Designing a nanobody against a Pseudomonadota carrier domain-containing protein

Target sequence: MNENTVGTHTIDEIILIISEVLQLSDRVRQRMTAETQLLGAVPEFDSMAVVSVITALEEHYGFVIDDDEVEASTFETVGSLVDFVNGKLL

Starting nanobody, numbered sequentially along the chain: QVQLQESGGGLVQAGGSLRLSCAASGSISFSRLAGWYRQAPGKQRELVAHSLGRLFMIYADSVKGRFTISRDNAKNTVYLQMNSLKPEDTAVYYCNAYARPKGGGYETYWGQGTQVTVSS

All structures and changes in binding described here are computed, not measured.

1. The F30S, R32A and K102P variant is built from the starting sequence, which is the initial working design, and is predicted to be the weaker binder. Together the mutations remove an aromatic ring and a positive charge from CDR1 and a positive charge from CDR3. Neither sequence can be placed reliably on the target, so contacts cannot explain the result. All three are dropped.

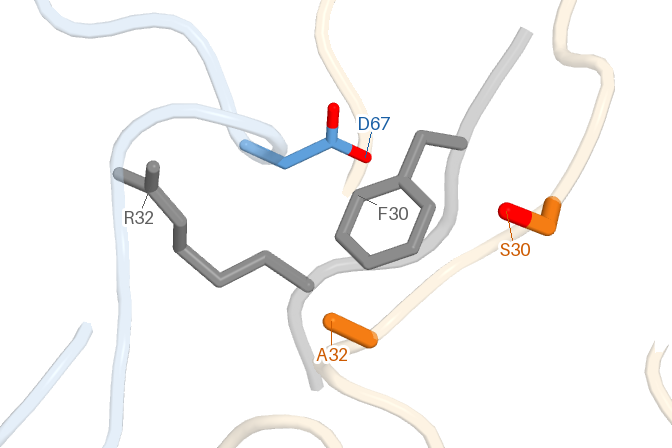
R32A and F30S near target D67, with the old binder laid onto the new pose, old side chains in gray, new ones in orange and target residues in blue. Only one of the repeated predictions is pictured each time, with dashes for its possible hydrogen bonds; the text counts only contacts that most of the models share.

2. With L55V in CDR2, modelled association with the target seems to deteriorate. Valine is shorter than leucine but still hydrophobic. The binding mode stays uncertain, leaving no interaction to blame, and L55 is kept.

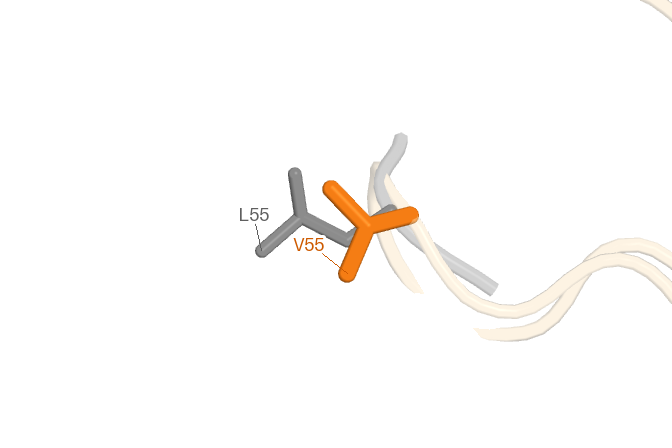
L55V, with the old binder laid onto the new pose and no target residue close enough to draw.

3. The prediction for L52D is a setback. The mutation puts a negative charge in place of a CDR2 leucine. That could be unwelcome against an acidic target, but without a dependable pose this is only a guess. L52 stays.

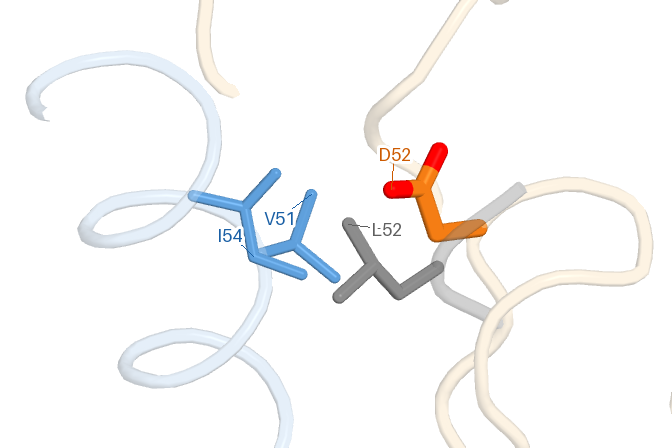
L52D near target V51 and I54, with the old binder laid onto the new pose.

4. The Y98H variant, made from the same working design, is expected to bind more weakly. It carries a smaller ring at this CDR3 position. Its placement on the target is unresolved, as is the cause of the decline, and the mutation is discarded.

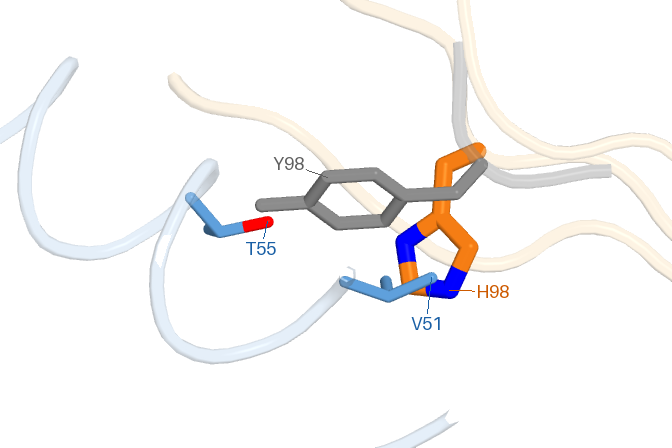
Y98H near target V51 and T55, with the old binder laid onto the new pose.

5. With L33W, predicted association appears to worsen. Tryptophan gives CDR1 a much larger surface to bury, yet no trustworthy complex emerges to show whether it has room. The working design keeps L33.

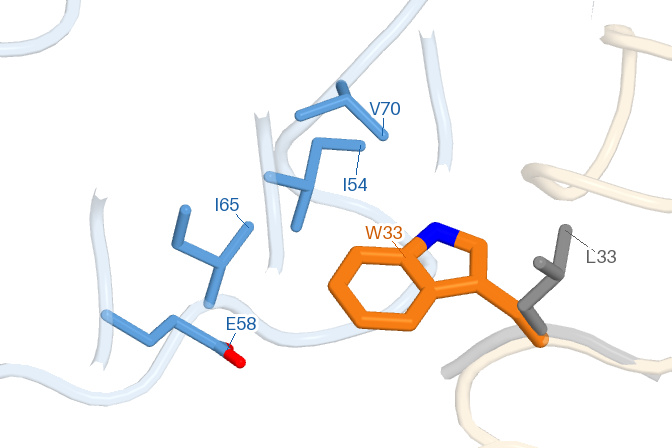
L33W near target I54, E58, I65 and V70, with the old binder laid onto the new pose.

6. For R32L, L33W and R54G together, the computed result is a setback. The binder loses an arginine from both CDR1 and CDR2 while taking on the bulky tryptophan. The pose is still uncertain and the effects cannot be separated. None is kept.

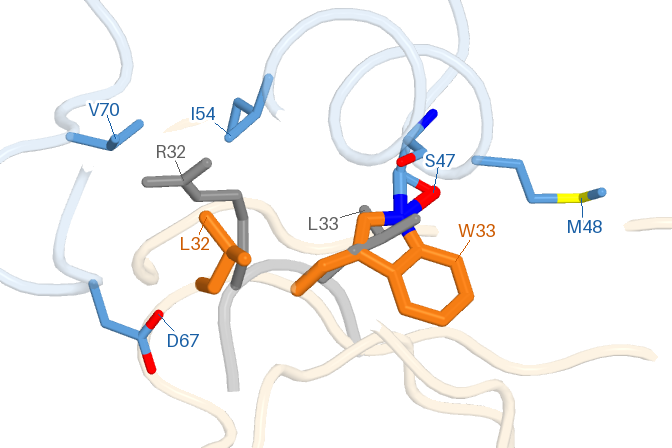
L33W and R32L near target S47, M48, I54, D67 and V70, with the old binder laid onto the new pose.

7. The variant combining R32K, L33W and H50N is predicted to be weaker than the working design. Lysine preserves the CDR1 charge, and asparagine keeps binder position 50 polar in CDR2, but again there are no reliable contacts to interpret. The starting sequence remains in place.

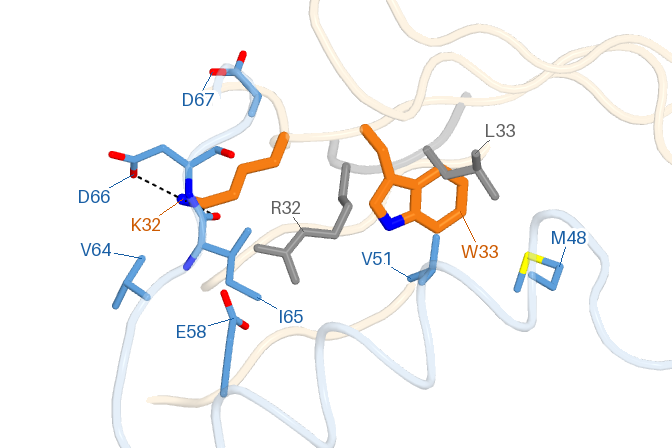
R32K and L33W with target M48, V51, E58, I65 and D67.

8. With L55R, modelled association seems to improve greatly. The binder now has a credible pose, in which the new CDR2 arginine brushes target D68 and E71. Such light contact hardly explains so large a gain, though a positive charge beside acidic residues may help favor one orientation. This becomes the working design.

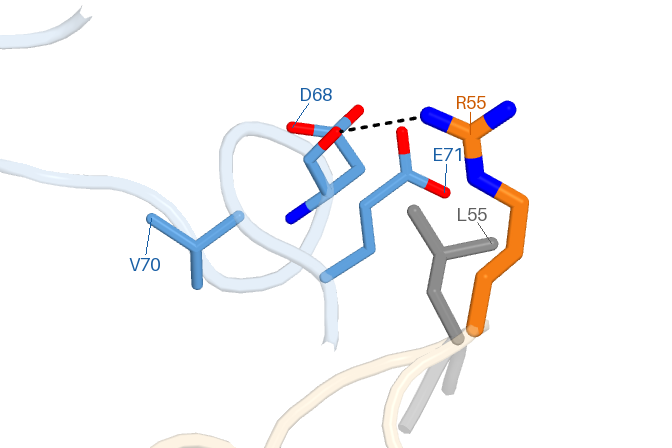
L55R with target D68, V70 and E71.

9. The prediction for F30M, F56L and I58F together is an improvement. In CDR1, binder residue 30 has no lasting contact before or after. In CDR2, F56 lay against target L39, V50, V70, E71, A72 and F75, whereas leucine keeps only E71, A72 and F75. Binder I58 touched target S47, and phenylalanine extends that to L39 and V50, taking over hydrophobic surface that residue 56 gives up.

Elsewhere, binder L52 leaves target S47, while binder R32 settles against target D67 with a salt bridge and a backbone hydrogen bond. This design alone cannot assign the credit, and all three mutations are carried forward.

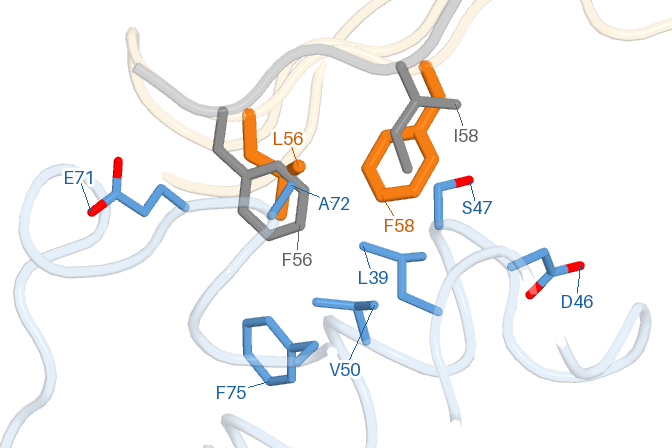
F56L and I58F with target L39, S47, V50, E71, A72 and F75.

10. The R55L variant is built from the new working design and is predicted to be the weaker binder. Arginine donated a hydrogen bond to the backbone of target D68, while leucine can only rest against that residue. Binder L56 also loses touch with target F75. As in design 8, this acidic stretch appears to prefer a charged, hydrogen-bonding partner to a hydrophobic one. R55 stays.

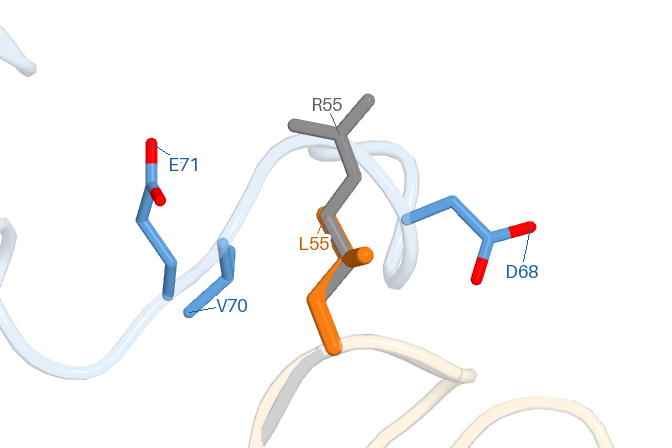
R55L with target D68, V70 and E71.

11. With R32A in CDR1, computed association deteriorates sharply. The arginine formed salt bridges with target E58 and D67, hydrogen-bonded to the backbone of I65 and lay against V51 and D67, with its own backbone also bonding to D67. Alanine merely grazes D67.

Binder L52, R54 and L56 lose contact with target I54, D68 and F75 respectively, and a new contact between binder Y106 and target V51 does not compensate. Arginine probably anchors the interface by combining reach, charge and hydrogen-bond donors, and it is retained.

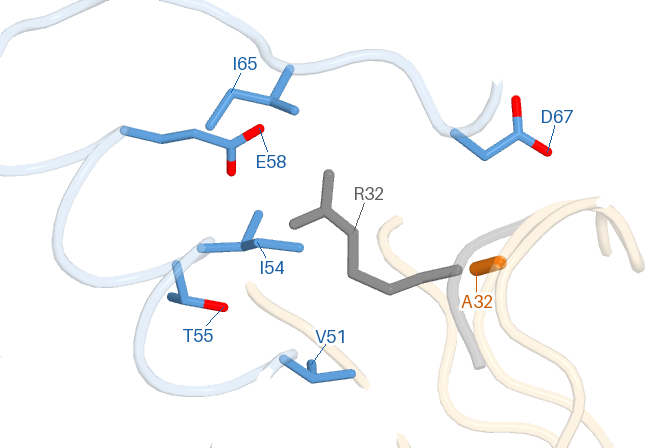
R32A with target V51, I54, E58, I65 and D67.

12. For G53N in CDR2, the predicted result is a large setback. Glycine only skimmed target D67 and D68, while asparagine presses against D67 and hydrogen-bonds to its backbone. However, binder R32 loses its packing and backbone hydrogen bond with D67, and binder R54 loses its backbone hydrogen bond to D68. The added side chain may crowd its neighbors or change the loop's shape, costing more than the new bond supplies. G53 is kept.

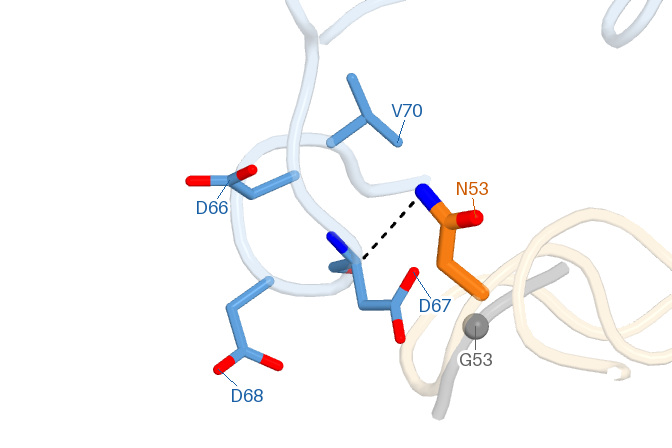
G53N with target D66, D67, D68 and V70.

13. The Y98G variant is expected to bind about as well as the working design. The CDR3 tyrosine covered target M48 and V51, and glycine makes no persistent contact. Binder L33 picks up M48, which may offset the loss. A residue can evidently sit in the interface without being essential to it. With nothing gained, Y98 stays.

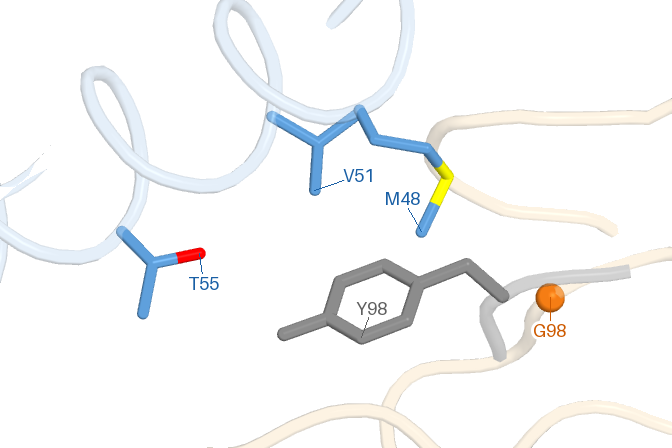
Y98G with target M48, V51 and T55.

14. With R55F, F58Y and Y98Q, modelled association seems to fall steeply. The variant has no reliable pose. Previously, binder R55 bonded to the backbone of target D68, F58 met L39, S47 and V50, and Y98 met M48 and V51. Losing the arginine is a plausible contributor given design 10, but the three effects are entangled. All are dropped.

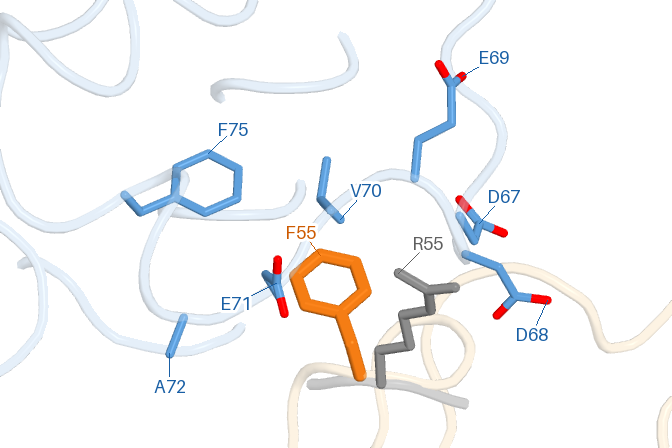
R55F near target D67, D68, E71 and F75, with the variant laid onto the earlier design's pose.

15. The prediction for R32H, L52R and F58Y is a major setback. The binding mode again becomes uncertain. Histidine lacks the reach and dependable charge with which binder R32 engaged target E58 and D67. L52R puts a charge where leucine met target V50, V51, I54 and D67, a mostly hydrophobic site, and F58Y adds a hydroxyl to the ring beside target L39 and V50. Any of these could be responsible, and none is kept.

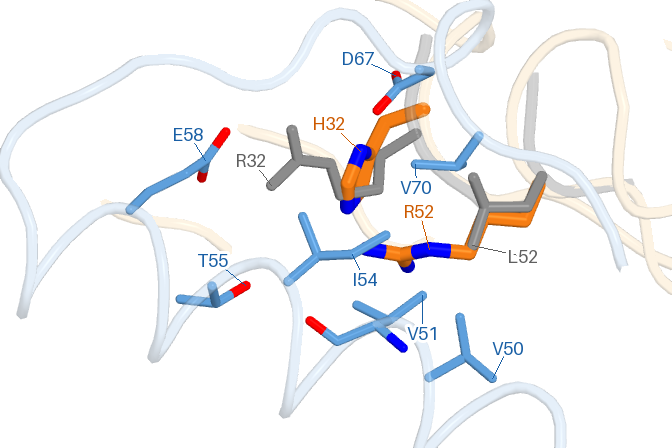
L52R and R32H near target V50, V51, I54, E58 and D67, with the variant laid onto the earlier design's pose.

16. The L52V variant is predicted to be a stronger binder than the working design. Leucine touched target V50, V51, I54 and D67, while the shorter valine sits against S47 and V51. Binder R32 now reaches target I54, and binder L56 reaches V50, suggesting that a compact side chain lets its neighbors fit more closely.

Binder R32 gives up its packing against target D67, and binder R54 and R55 lose their hydrogen bonds to D68. Those particular bonds therefore seem dispensable in this arrangement. L52V joins the working design.

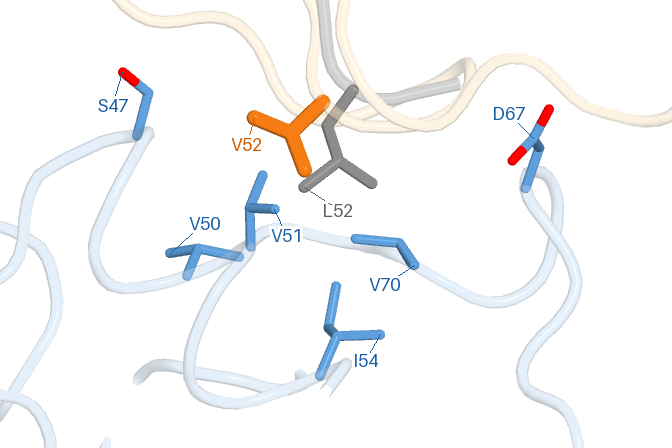
L52V with target S47, V50, V51, I54 and D67.

17. With R100K in CDR3, predicted association seems to hold. Neither side chain stays in contact with the target and the charge is conserved, so little change is to be expected. R100 remains.

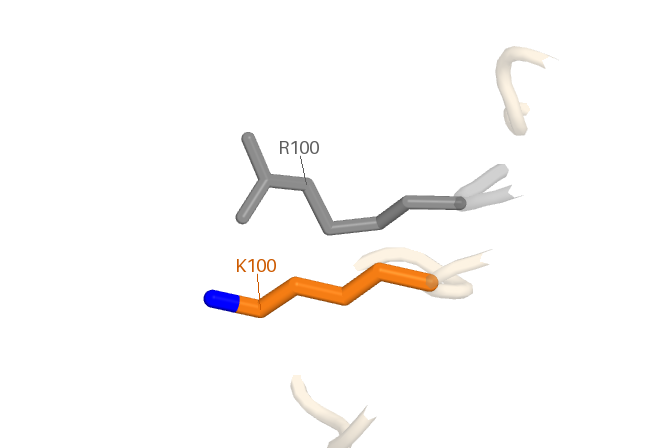
R100K, with no target residue close enough to draw.

18. For L56F, the computed result is a large setback. Leucine rested against target V50, V70 and A72. Phenylalanine keeps V50 and A72, loses V70 and adds L39, E71 and F75. Binder L33 gains target S47, but binder R55 loses its packing against E71.

The ring may displace that arginine or compete with binder F58 for the surface around target L39. Broader contact need not mean a better fit, and the result suggests that F56L contributed in design 9. L56 stays.

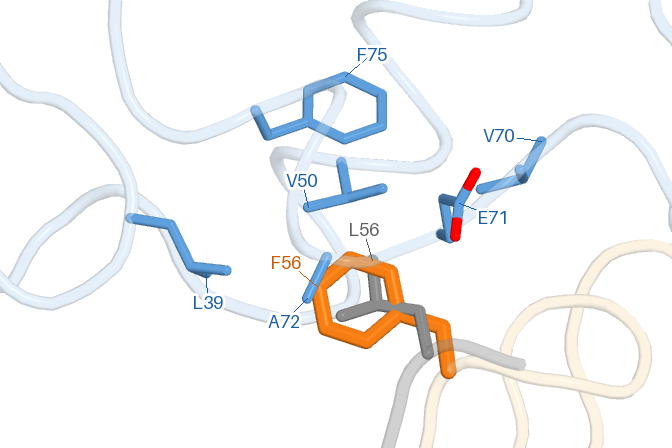
L56F with target L39, V50, V70, E71, A72 and F75.

19. The F58H variant is predicted to be much the weaker binder. Phenylalanine lay across target L39, D46 and S47, while histidine holds only S47. Binder L33, H50 and L56 gain contacts with target S47, M48 and E71 respectively, without making up the difference. A smaller, more polar ring is probably a poor cover for target L39. F58 is retained.

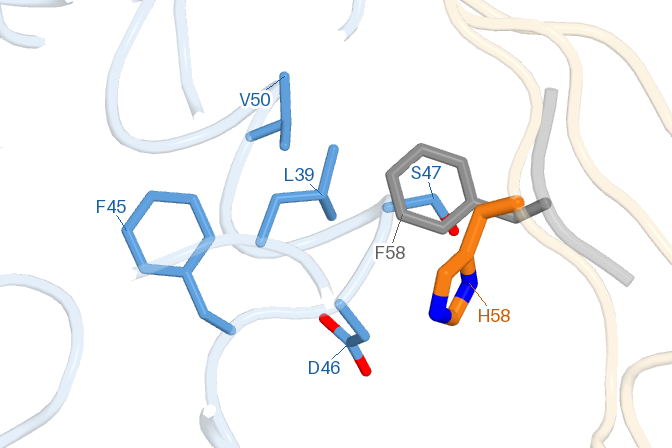
F58H with target L39, F45, D46, S47 and V50.

The best design overall is design 16, which carries F30M, L52V, L55R, F56L and I58F. It is predicted to bind far better than the start, with a confidently modelled interface.

Final sequence: QVQLQESGGGLVQAGGSLRLSCAASGSISMSRLAGWYRQAPGKQRELVAHSVGRRLMFYADSVKGRFTISRDNAKNTVYLQMNSLKPEDTAVYYCNAYARPKGGGYETYWGQGTQVTVSS

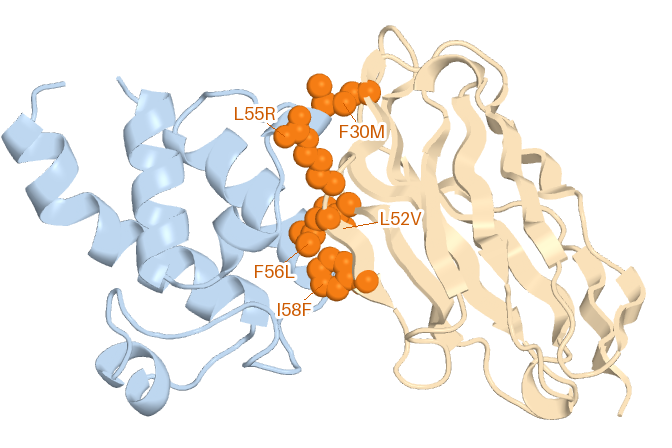
The final complex, with the target in pale blue, the binder in pale orange and side chains that differ from the start as orange spheres.

Against this target, the predictions favor positive charges for the acidic residues and well-sized hydrophobic side chains for the surface beside them, supplied mostly by CDR1 and CDR2. Binder R32 forms a salt bridge with target E58, hydrogen-bonds to the I65 backbone and lies along V51 and I54. Binder R55 pairs with target E71. Binder R54 meets target D67 through a salt bridge and a backbone-to-backbone hydrogen bond, although it is never mutated alone.

For packing, the models prefer a compact valine at binder position 52 against target S47 and V51, leucine at 56 against V50, V70 and A72, and phenylalanine at 58 against L39, D46 and S47. Binder H50 hydrogen-bonds to target S47, and binder L33 and Y98 touch V51, though the tyrosine appears expendable. Binder positions 30 and 100 make no steady contribution to these contacts.

The predictions argue against replacing binder R32 or R55 with nonpolar residues, giving G53 a side chain such as asparagine, enlarging position 56 to phenylalanine, or putting histidine at 58. They also caution against valuing a new contact without checking what the neighboring residues lose.